The target was a bacterial protein containing a SecDF P1 head subdomain. Its binding site combined several strands, including one near the end of the chain, with neighbouring helices and loops.

Target sequence: MRIWPGQFNLYFAPALALALLCGCQTDKNKSAVAALRVHIEVTVPTATSQTVSILRSTPMLATILTEAILTEADIAGARIINAPGGFALQIQFNENAAWILEQYSAANPGKHFAIFGQWGEKLKDGRWLSAPLITRRIADGVLTFTPDASRDEMDNLVLGLNNVAQKIRKGQLKTFR

Starting minibinder, 65 residues: MDELEKKFEKNAKKFKKEAKKKVPSKNAKFLDGILILDDDGEIAIVYFFDKKKNKFYALVLEEDD

Backbone model:
Amino acid sequence: MRIWPGQFNLYFAPALALALLCGCQTDKNKSAVAALRVHIEVTVPTATSQTVSILRSTPMLATILTEAILTEADIAGARIINAPGGFALQIQFNENAAWILEQYSAANPGKHFAIFGQWGEKLKDGRWLSAPLITRRIADGVLTFTPDASRDEMDNLVLGLNNVAQKIRKGQLKTFR
Amino acid sequence: MDELEKKFEKNAKKFKKEAKKKVPSKNAKFLDGILILDDDGEIAIVYFFDKKKNKFYALVLEEDD
């Protein structure tokens, strides 16, 4: 069999093109971003609280503080895990944020967190993802919930959250108002 | 170190100004943001809240060259 040099070059050229395409797609994946906000439910509305509707099929109203207790800046990593009937989203917070999560979960049994996310190109897609009930103290910095979203949507969210976490590890972070 | 903090302060002012020009709905108000600086450049994620719609909006803003 003679594949030299035209066939060999053609094989290498498609491999190089595939590597470039994989590289370009890897670069796009590394540039994707996502946003997440964790809010705490309050019992009595105040000037600093808002009432939002969560879960599209079975909506619940939740009165939450407008200021988030945790954001994407506090996330060390995220992943999708298998769960009965589908999947769940698992968020690992960094050490400082794990302390914050522990304090709010210990102080607020019977209330809900409210979790808002945005994903996709230029953060064009977003909604309230979950309102998990606080049943116990969370001491390991891990928040797990079933999101009001498709698997494809949450693949994008997780990619963006992990990219932001990596950018923060590589670089420097500042919050601003 | 001083240079990095000056870069943060300059870019935060720039992105806040840009965010206020790109309000995502009529009644949305700028809320807060994060700025991330690394070797590849700067990005900001900024949040708005629209009290009439009870809705948060996040935008990503990037350094233009």

No experiments stand behind these structures and binding outcomes; all are predictions. Each variant was built from, and compared with, the best design so far, called the reference. All substitutions were in the binder.

## Variant 1: F8Y and I36K

F8, in the binder's helix, lay against target Q172, L173 and K174, while I36, in its first strand, touched target K167 and I168. Predicted binding after these substitutions was far weaker. No reliable pose emerged, though a lysine beside target K167 may have been repelled.

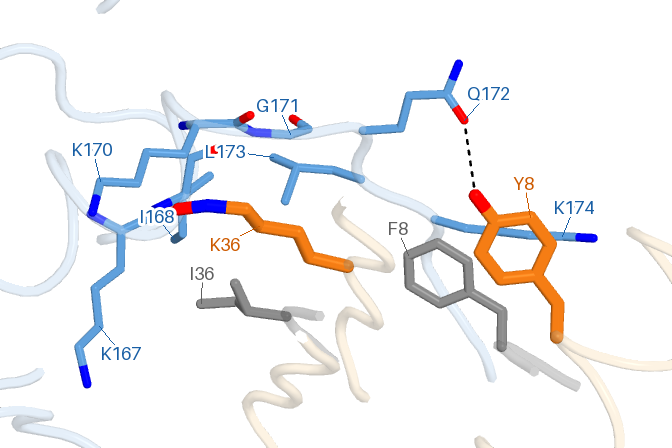
I36K and F8Y near target K167, I168 and Q172 to K174, with old side chains gray, new ones orange and target residues blue. These views use one predicted model apiece and draw its polar contacts as dashes; the text counts only contacts that most of the models share.

## Variant 2: A12K and I43T

Helix residue A12 touched target F176, and second-strand I43 met target K167. With these substitutions, the design gained predicted affinity and became the reference. K12 still met F176, T43 only grazed K167, and binder K16 lost its packing against target R177, so the contacts did not explain the gain.

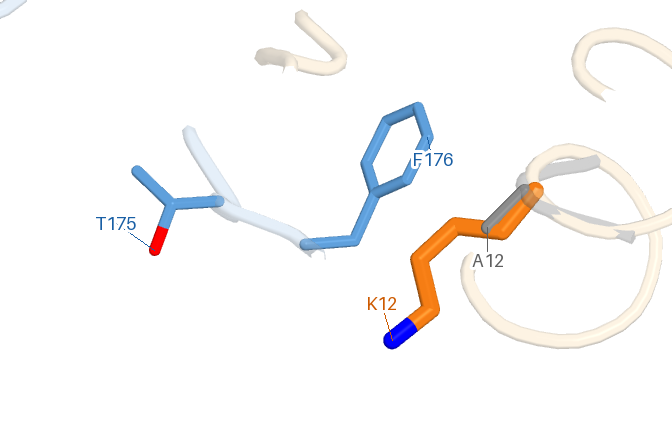
A12K beside target T175 and F176.

## Variant 3: F30H and F56V

First-strand F30 rested on target F176 and R177, and third-strand F56 on target R37, H39, T66 and W128. The computed verdict was a greatly impaired binder. It had no dependable pose, perhaps because two large hydrophobic surfaces were gone.

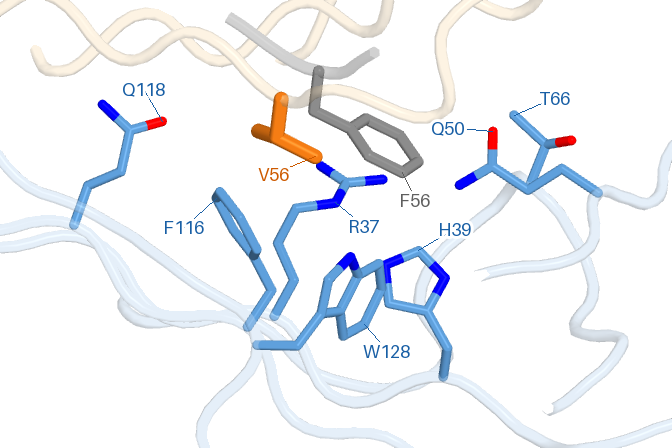
F56V, laid onto the reference pose, near target R37, H39, T66 and W128.

## Variant 4: F8Q, G33T and L59Y

F8 touched target Q172 to K174, G33 shared a backbone hydrogen bond with target F176, and third-strand L59 brushed target L123. This binder was a far weaker predicted hit than the reference. It could not be placed confidently, leaving the cause unclear.

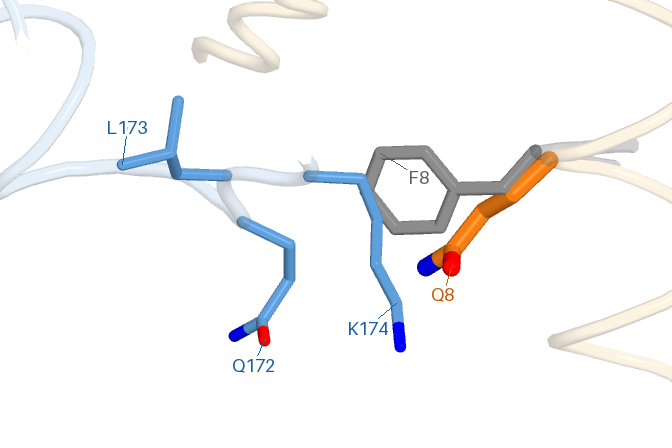
F8Q, laid onto the reference pose, beside target Q172, L173 and K174.

## Variant 5: N54K and V60L

In the third strand, N54 touched target Q50 and hydrogen-bonded to the T51 backbone, while V60 met target V33, K122 and L123. The new sequence was predicted to bind more tightly and became the reference. K54 hydrogen-bonded to Q50, and L60 kept valine's partners. Either the new bond or leucine's extra bulk may have helped.

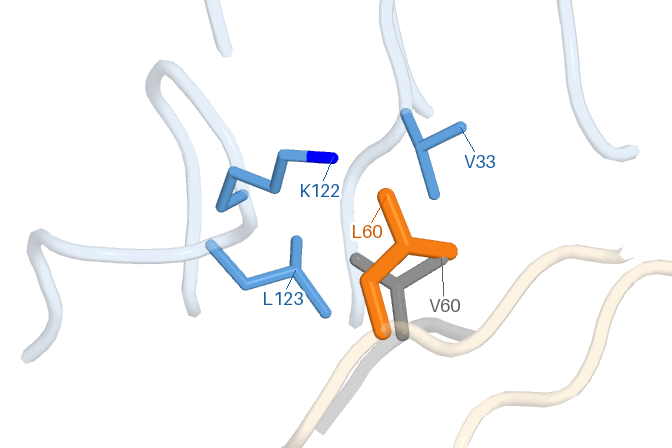
V60L among target V33, K122 and L123.

## Variant 6: L4H, I36L and F56L

Helix residue L4 touched target Q172, I36 met target K167 and I168, and F56 sat among target R37, H39, F116 and W128. Modelled binding after these substitutions was far weaker. L36 added target L173, but H4 only skimmed Q172 and L56 retained just F116, suggesting that leucine could not replace the ring.

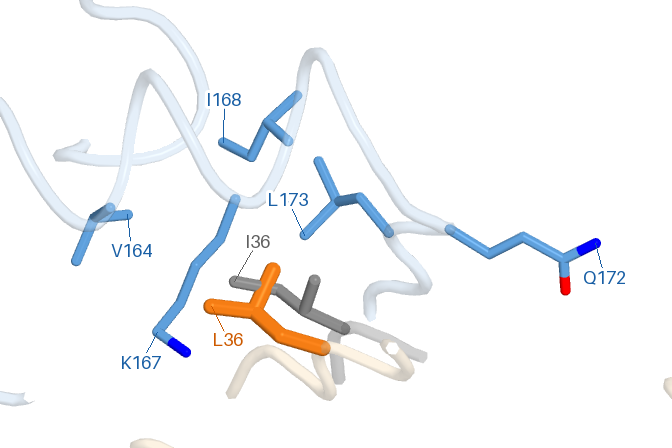
I36L near target K167, I168 and L173.

## Variant 7: F30L, F56E and L60Q

F30 lay on target F176 and R177, F56 in the target's R37/H39/F116/W128 pocket, and L60 on target V33, K122 and L123. The substitutions cost a great deal of predicted affinity. E56 formed a salt bridge with R37 and a hydrogen bond with H39, but these apparently could not offset reduced packing at all three positions.

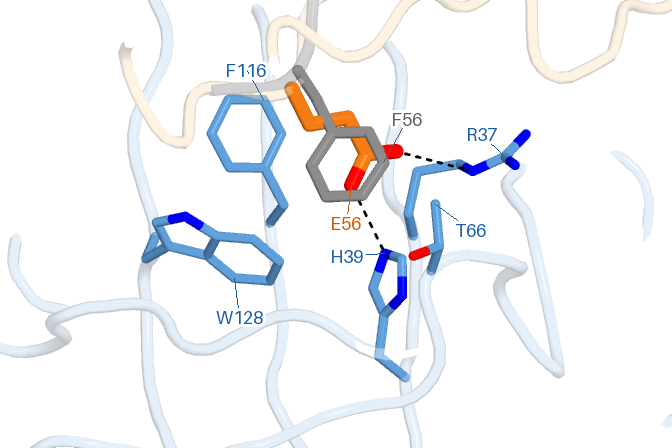
F56E among target R37, H39, F116 and W128.

## Variant 8: K12Q and I36M

K12 touched target F176, and I36 target K167 and I168. The predicted verdict was an impaired binder. Both new residues kept those partners, leaving no clear local explanation, although binder V46 lost contact with target F176.

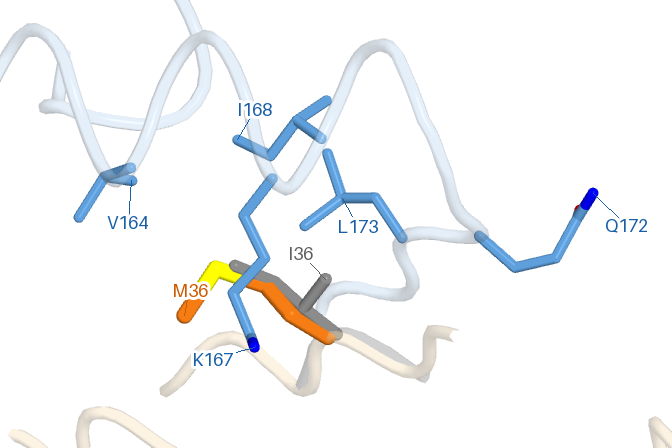
I36M near target K167 and I168.

## Variant 9: D32L and I45S

First-strand D32 formed a salt bridge with target R37 and touched R177, while second-strand I45 met target V33 and E72. This was a much weaker computed hit than the reference. No trustworthy pose was found; losing either the charge pair or the hydrophobic packing could have been responsible.

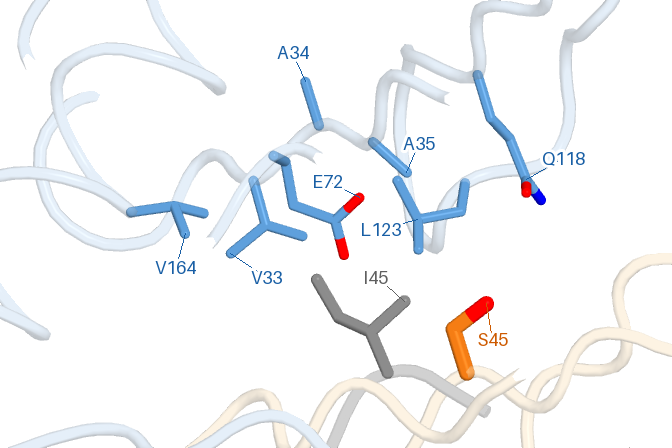
I45S near target V33, A35 and E72.

## Variant 10: E5D and E62Q

Helix residue E5 grazed target K174, and third-strand E62 had no steady partner. The sequence was predicted to bind about as tightly as the reference, which stayed in place. D5 made a salt bridge with K174 and Q62 brushed target V33, gains perhaps offset by contacts lost elsewhere.

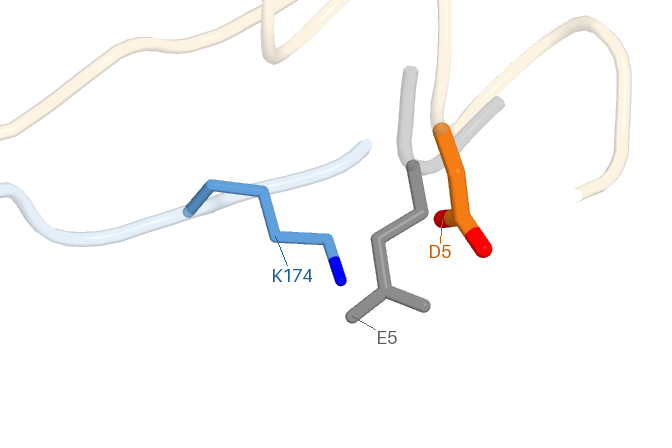
E5D beside target K174.

## Variant 11: F56M and A58T

F56 occupied its pocket, and nearby A58 met target Q118 through packing and a backbone hydrogen bond. Expected binding afterwards was far weaker. T58 still bonded to Q118, but M56 only skimmed target R37, H39 and T66, suggesting that a flexible chain was a poor substitute for a flat ring.

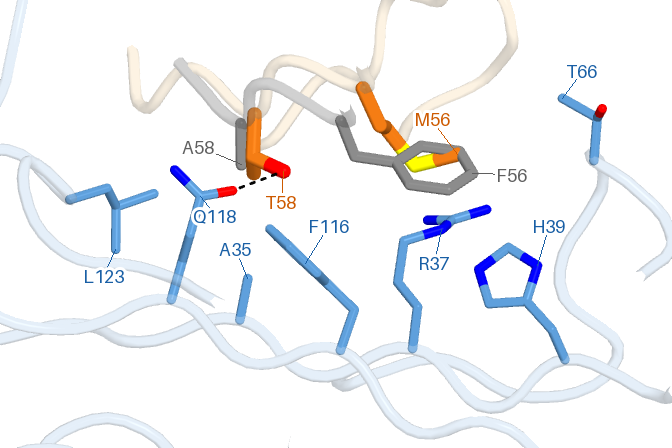
F56M and A58T near target R37, H39, F116 and Q118.

## Variant 12: D38E and F56T

Loop residue D38 formed a salt bridge with target K167, while F56 touched target R37, H39, F116 and W128. Predicted affinity fell as a result of the pair. E38 kept the bridge, whereas T56 made no lasting contact, making the vacated pocket the likelier cause.

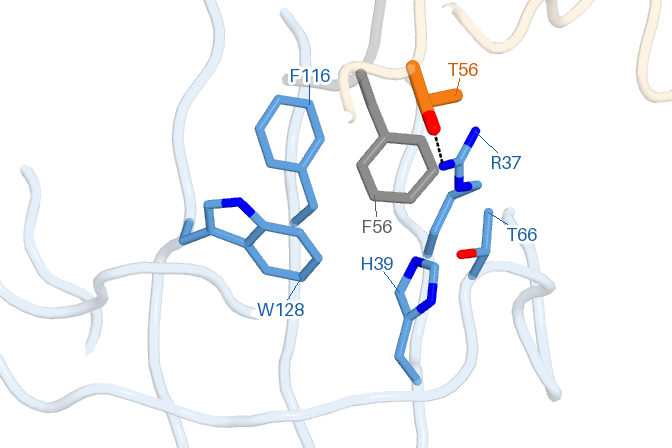
F56T near target R37, H39, F116 and W128.

## Variant 13: K12A and L60V

Both substitutions restored starting residues, where K12 met target F176 and L60 met target V33, K122 and L123. The computed verdict was a roughly equivalent binder, and the reference stood. A12 and V60 reached the same partners, suggesting some freedom in size.

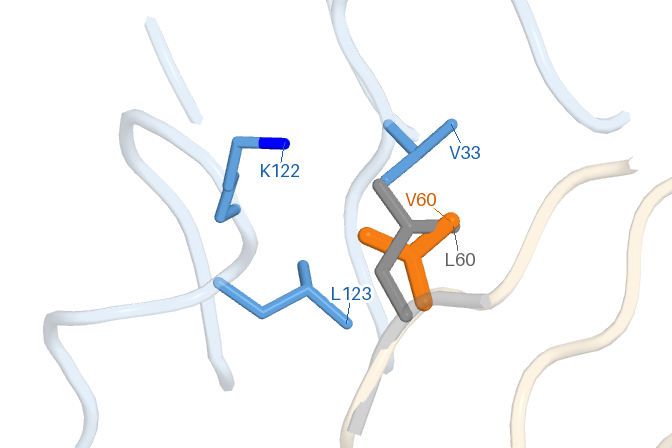
L60V among target V33, K122 and L123.

## Variant 14: K54R and F56H

K54 hydrogen-bonded to target Q50, close to F56 in its pocket. This binder was a weaker predicted hit. R54 only brushed target T51. H56 bonded to Q50 and kept target F116 and W128 but lost R37 and H39, so its smaller, more polar ring probably fitted less well.

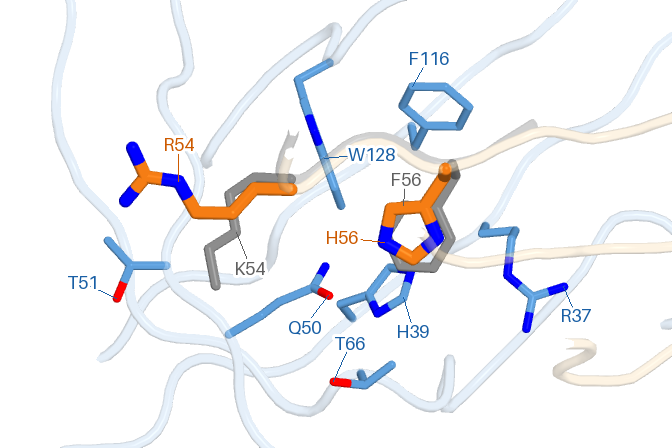
F56H and K54R near target Q50, T51, F116 and W128.

## Variant 15: L37E and F49Y

First-strand L37 paired its backbone with target Q172, and second-strand F49 lay on target Q50 and T66. The sequence was predicted to bind more loosely. E37 kept the pairing and Y49 added a hydrogen bond to Q50. However, binder L4 and F8 lost target Q172 and L173 respectively, hinting at a disturbed helix.

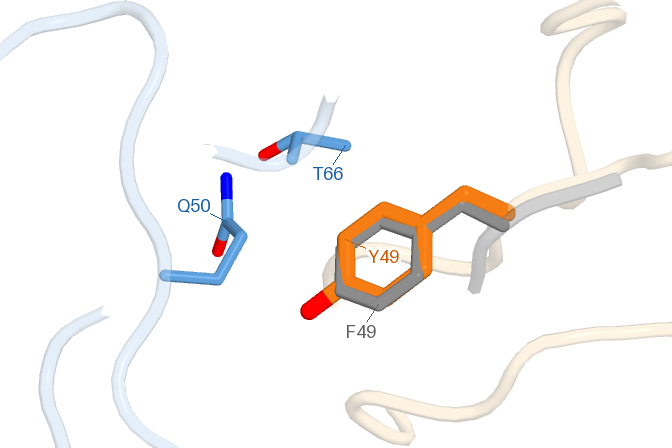
F49Y beside target Q50 and T66.

## Variant 16: K12A, G33L and K51E

K12 touched target F176, first-strand G33 bonded to that residue's backbone, and loop residue K51 grazed target Q50. Predicted binding after these substitutions was stronger, and all three entered the reference.

L33 kept the backbone bond and added packing against F176, while A12 and E51 retained the earlier contacts. Binder F8 also reached F176 as F30 left it, and binder D32 gained a salt bridge with target R177. Better hydrophobic cover for F176 was a plausible cause, though no substitution was tested alone.

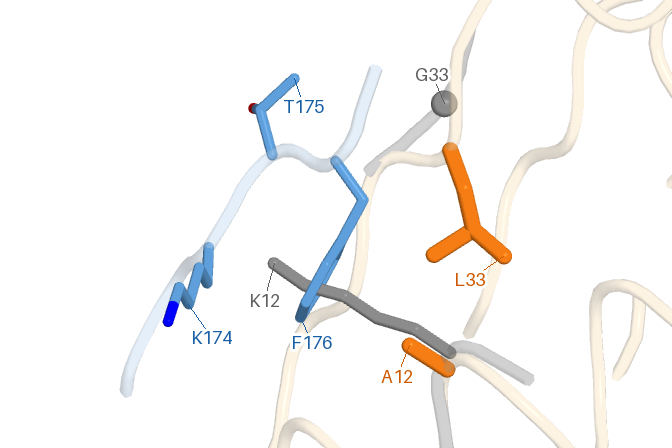
G33L and K12A around target K174, T175 and F176.

## Variant 17: L4E, L33G and F49Y

L4 touched target Q172, L33 covered target F176, and F49 met target Q50 and T66. The substitutions brought a large loss of modelled affinity. E4 hydrogen-bonded to Q172 and Y49 kept its partners, but G33 offered only its backbone bond, and binder D32 lost target R177. Undoing the arrangement around F176 probably contributed.

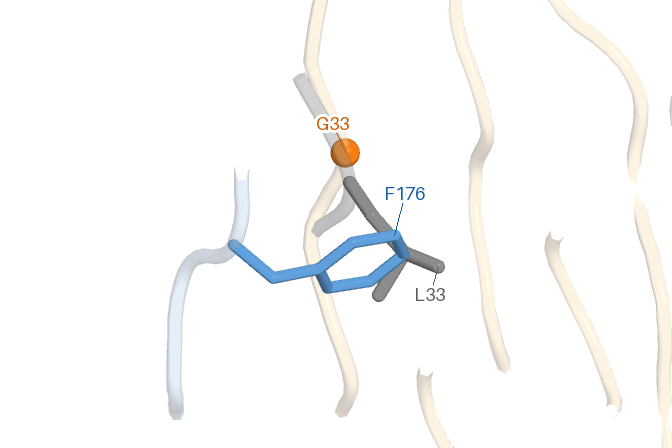
L33G beside target F176.

## Variant 18: L33G, L37M and F56T

L33 and L37 paired with the backbones of target F176 and Q172, while F56 touched target H39, T66, F116 and W128. The predicted verdict was an impaired binder. Both backbone bonds survived, but G33 lost the packing on F176 and T56 had no steady partner, again pointing to lost hydrophobic contact.

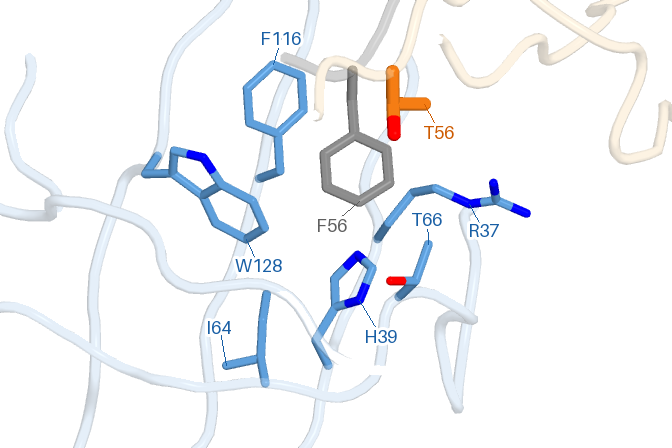
F56T near target H39, T66, F116 and W128.

## The final design

Variant 16 was the best overall, with a confident modelled interface and far better predicted binding than the start. It carried G33L, I43T, K51E, N54K and V60L, with position 12 back at alanine.

Final sequence: MDELEKKFEKNAKKFKKEAKKKVPSKNAKFLDLILILDDDGETAIVYFFDEKKKKFYALLLEEDD

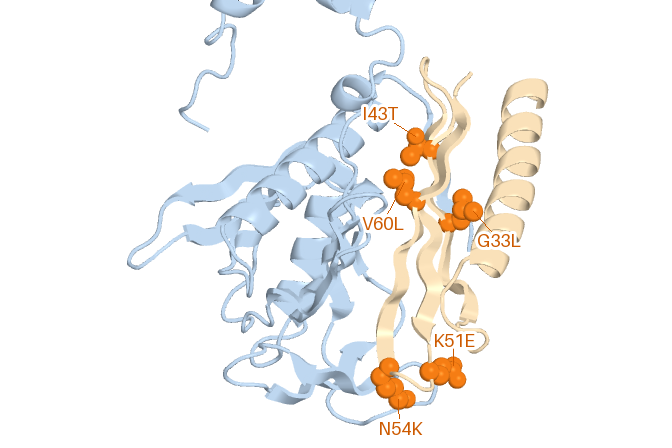
The final complex, with the target pale blue, the binder pale orange and side chains that differ from the start as orange spheres.

## What this target wants

The predictions favored a first strand whose positions 33, 35 and 37 paired with the backbone of target F176, K174 and Q172. Nonpolar binder residues F8, A12, L33 and L35 surrounded target F176. Acidic D32 met target R37 and R177, and D38 met target K167.

On the other strands, they favored phenylalanine at 56 against target H39, T66, F116 and W128, and leucine or valine at 60 against target V33, K122 and L123. Binder K54 supplied a hydrogen bond to target Q50, and Y47, never varied, supplied one to target E72.

The clearest thing to avoid was replacing F56, since every variant that did so lost predicted affinity. The same held for binder L4, F8, F30, I36, L37 and F49, although substitutions always came in groups, so individual blame remained uncertain. New polar bonds generally did not make up for lost hydrophobic packing in these predictions.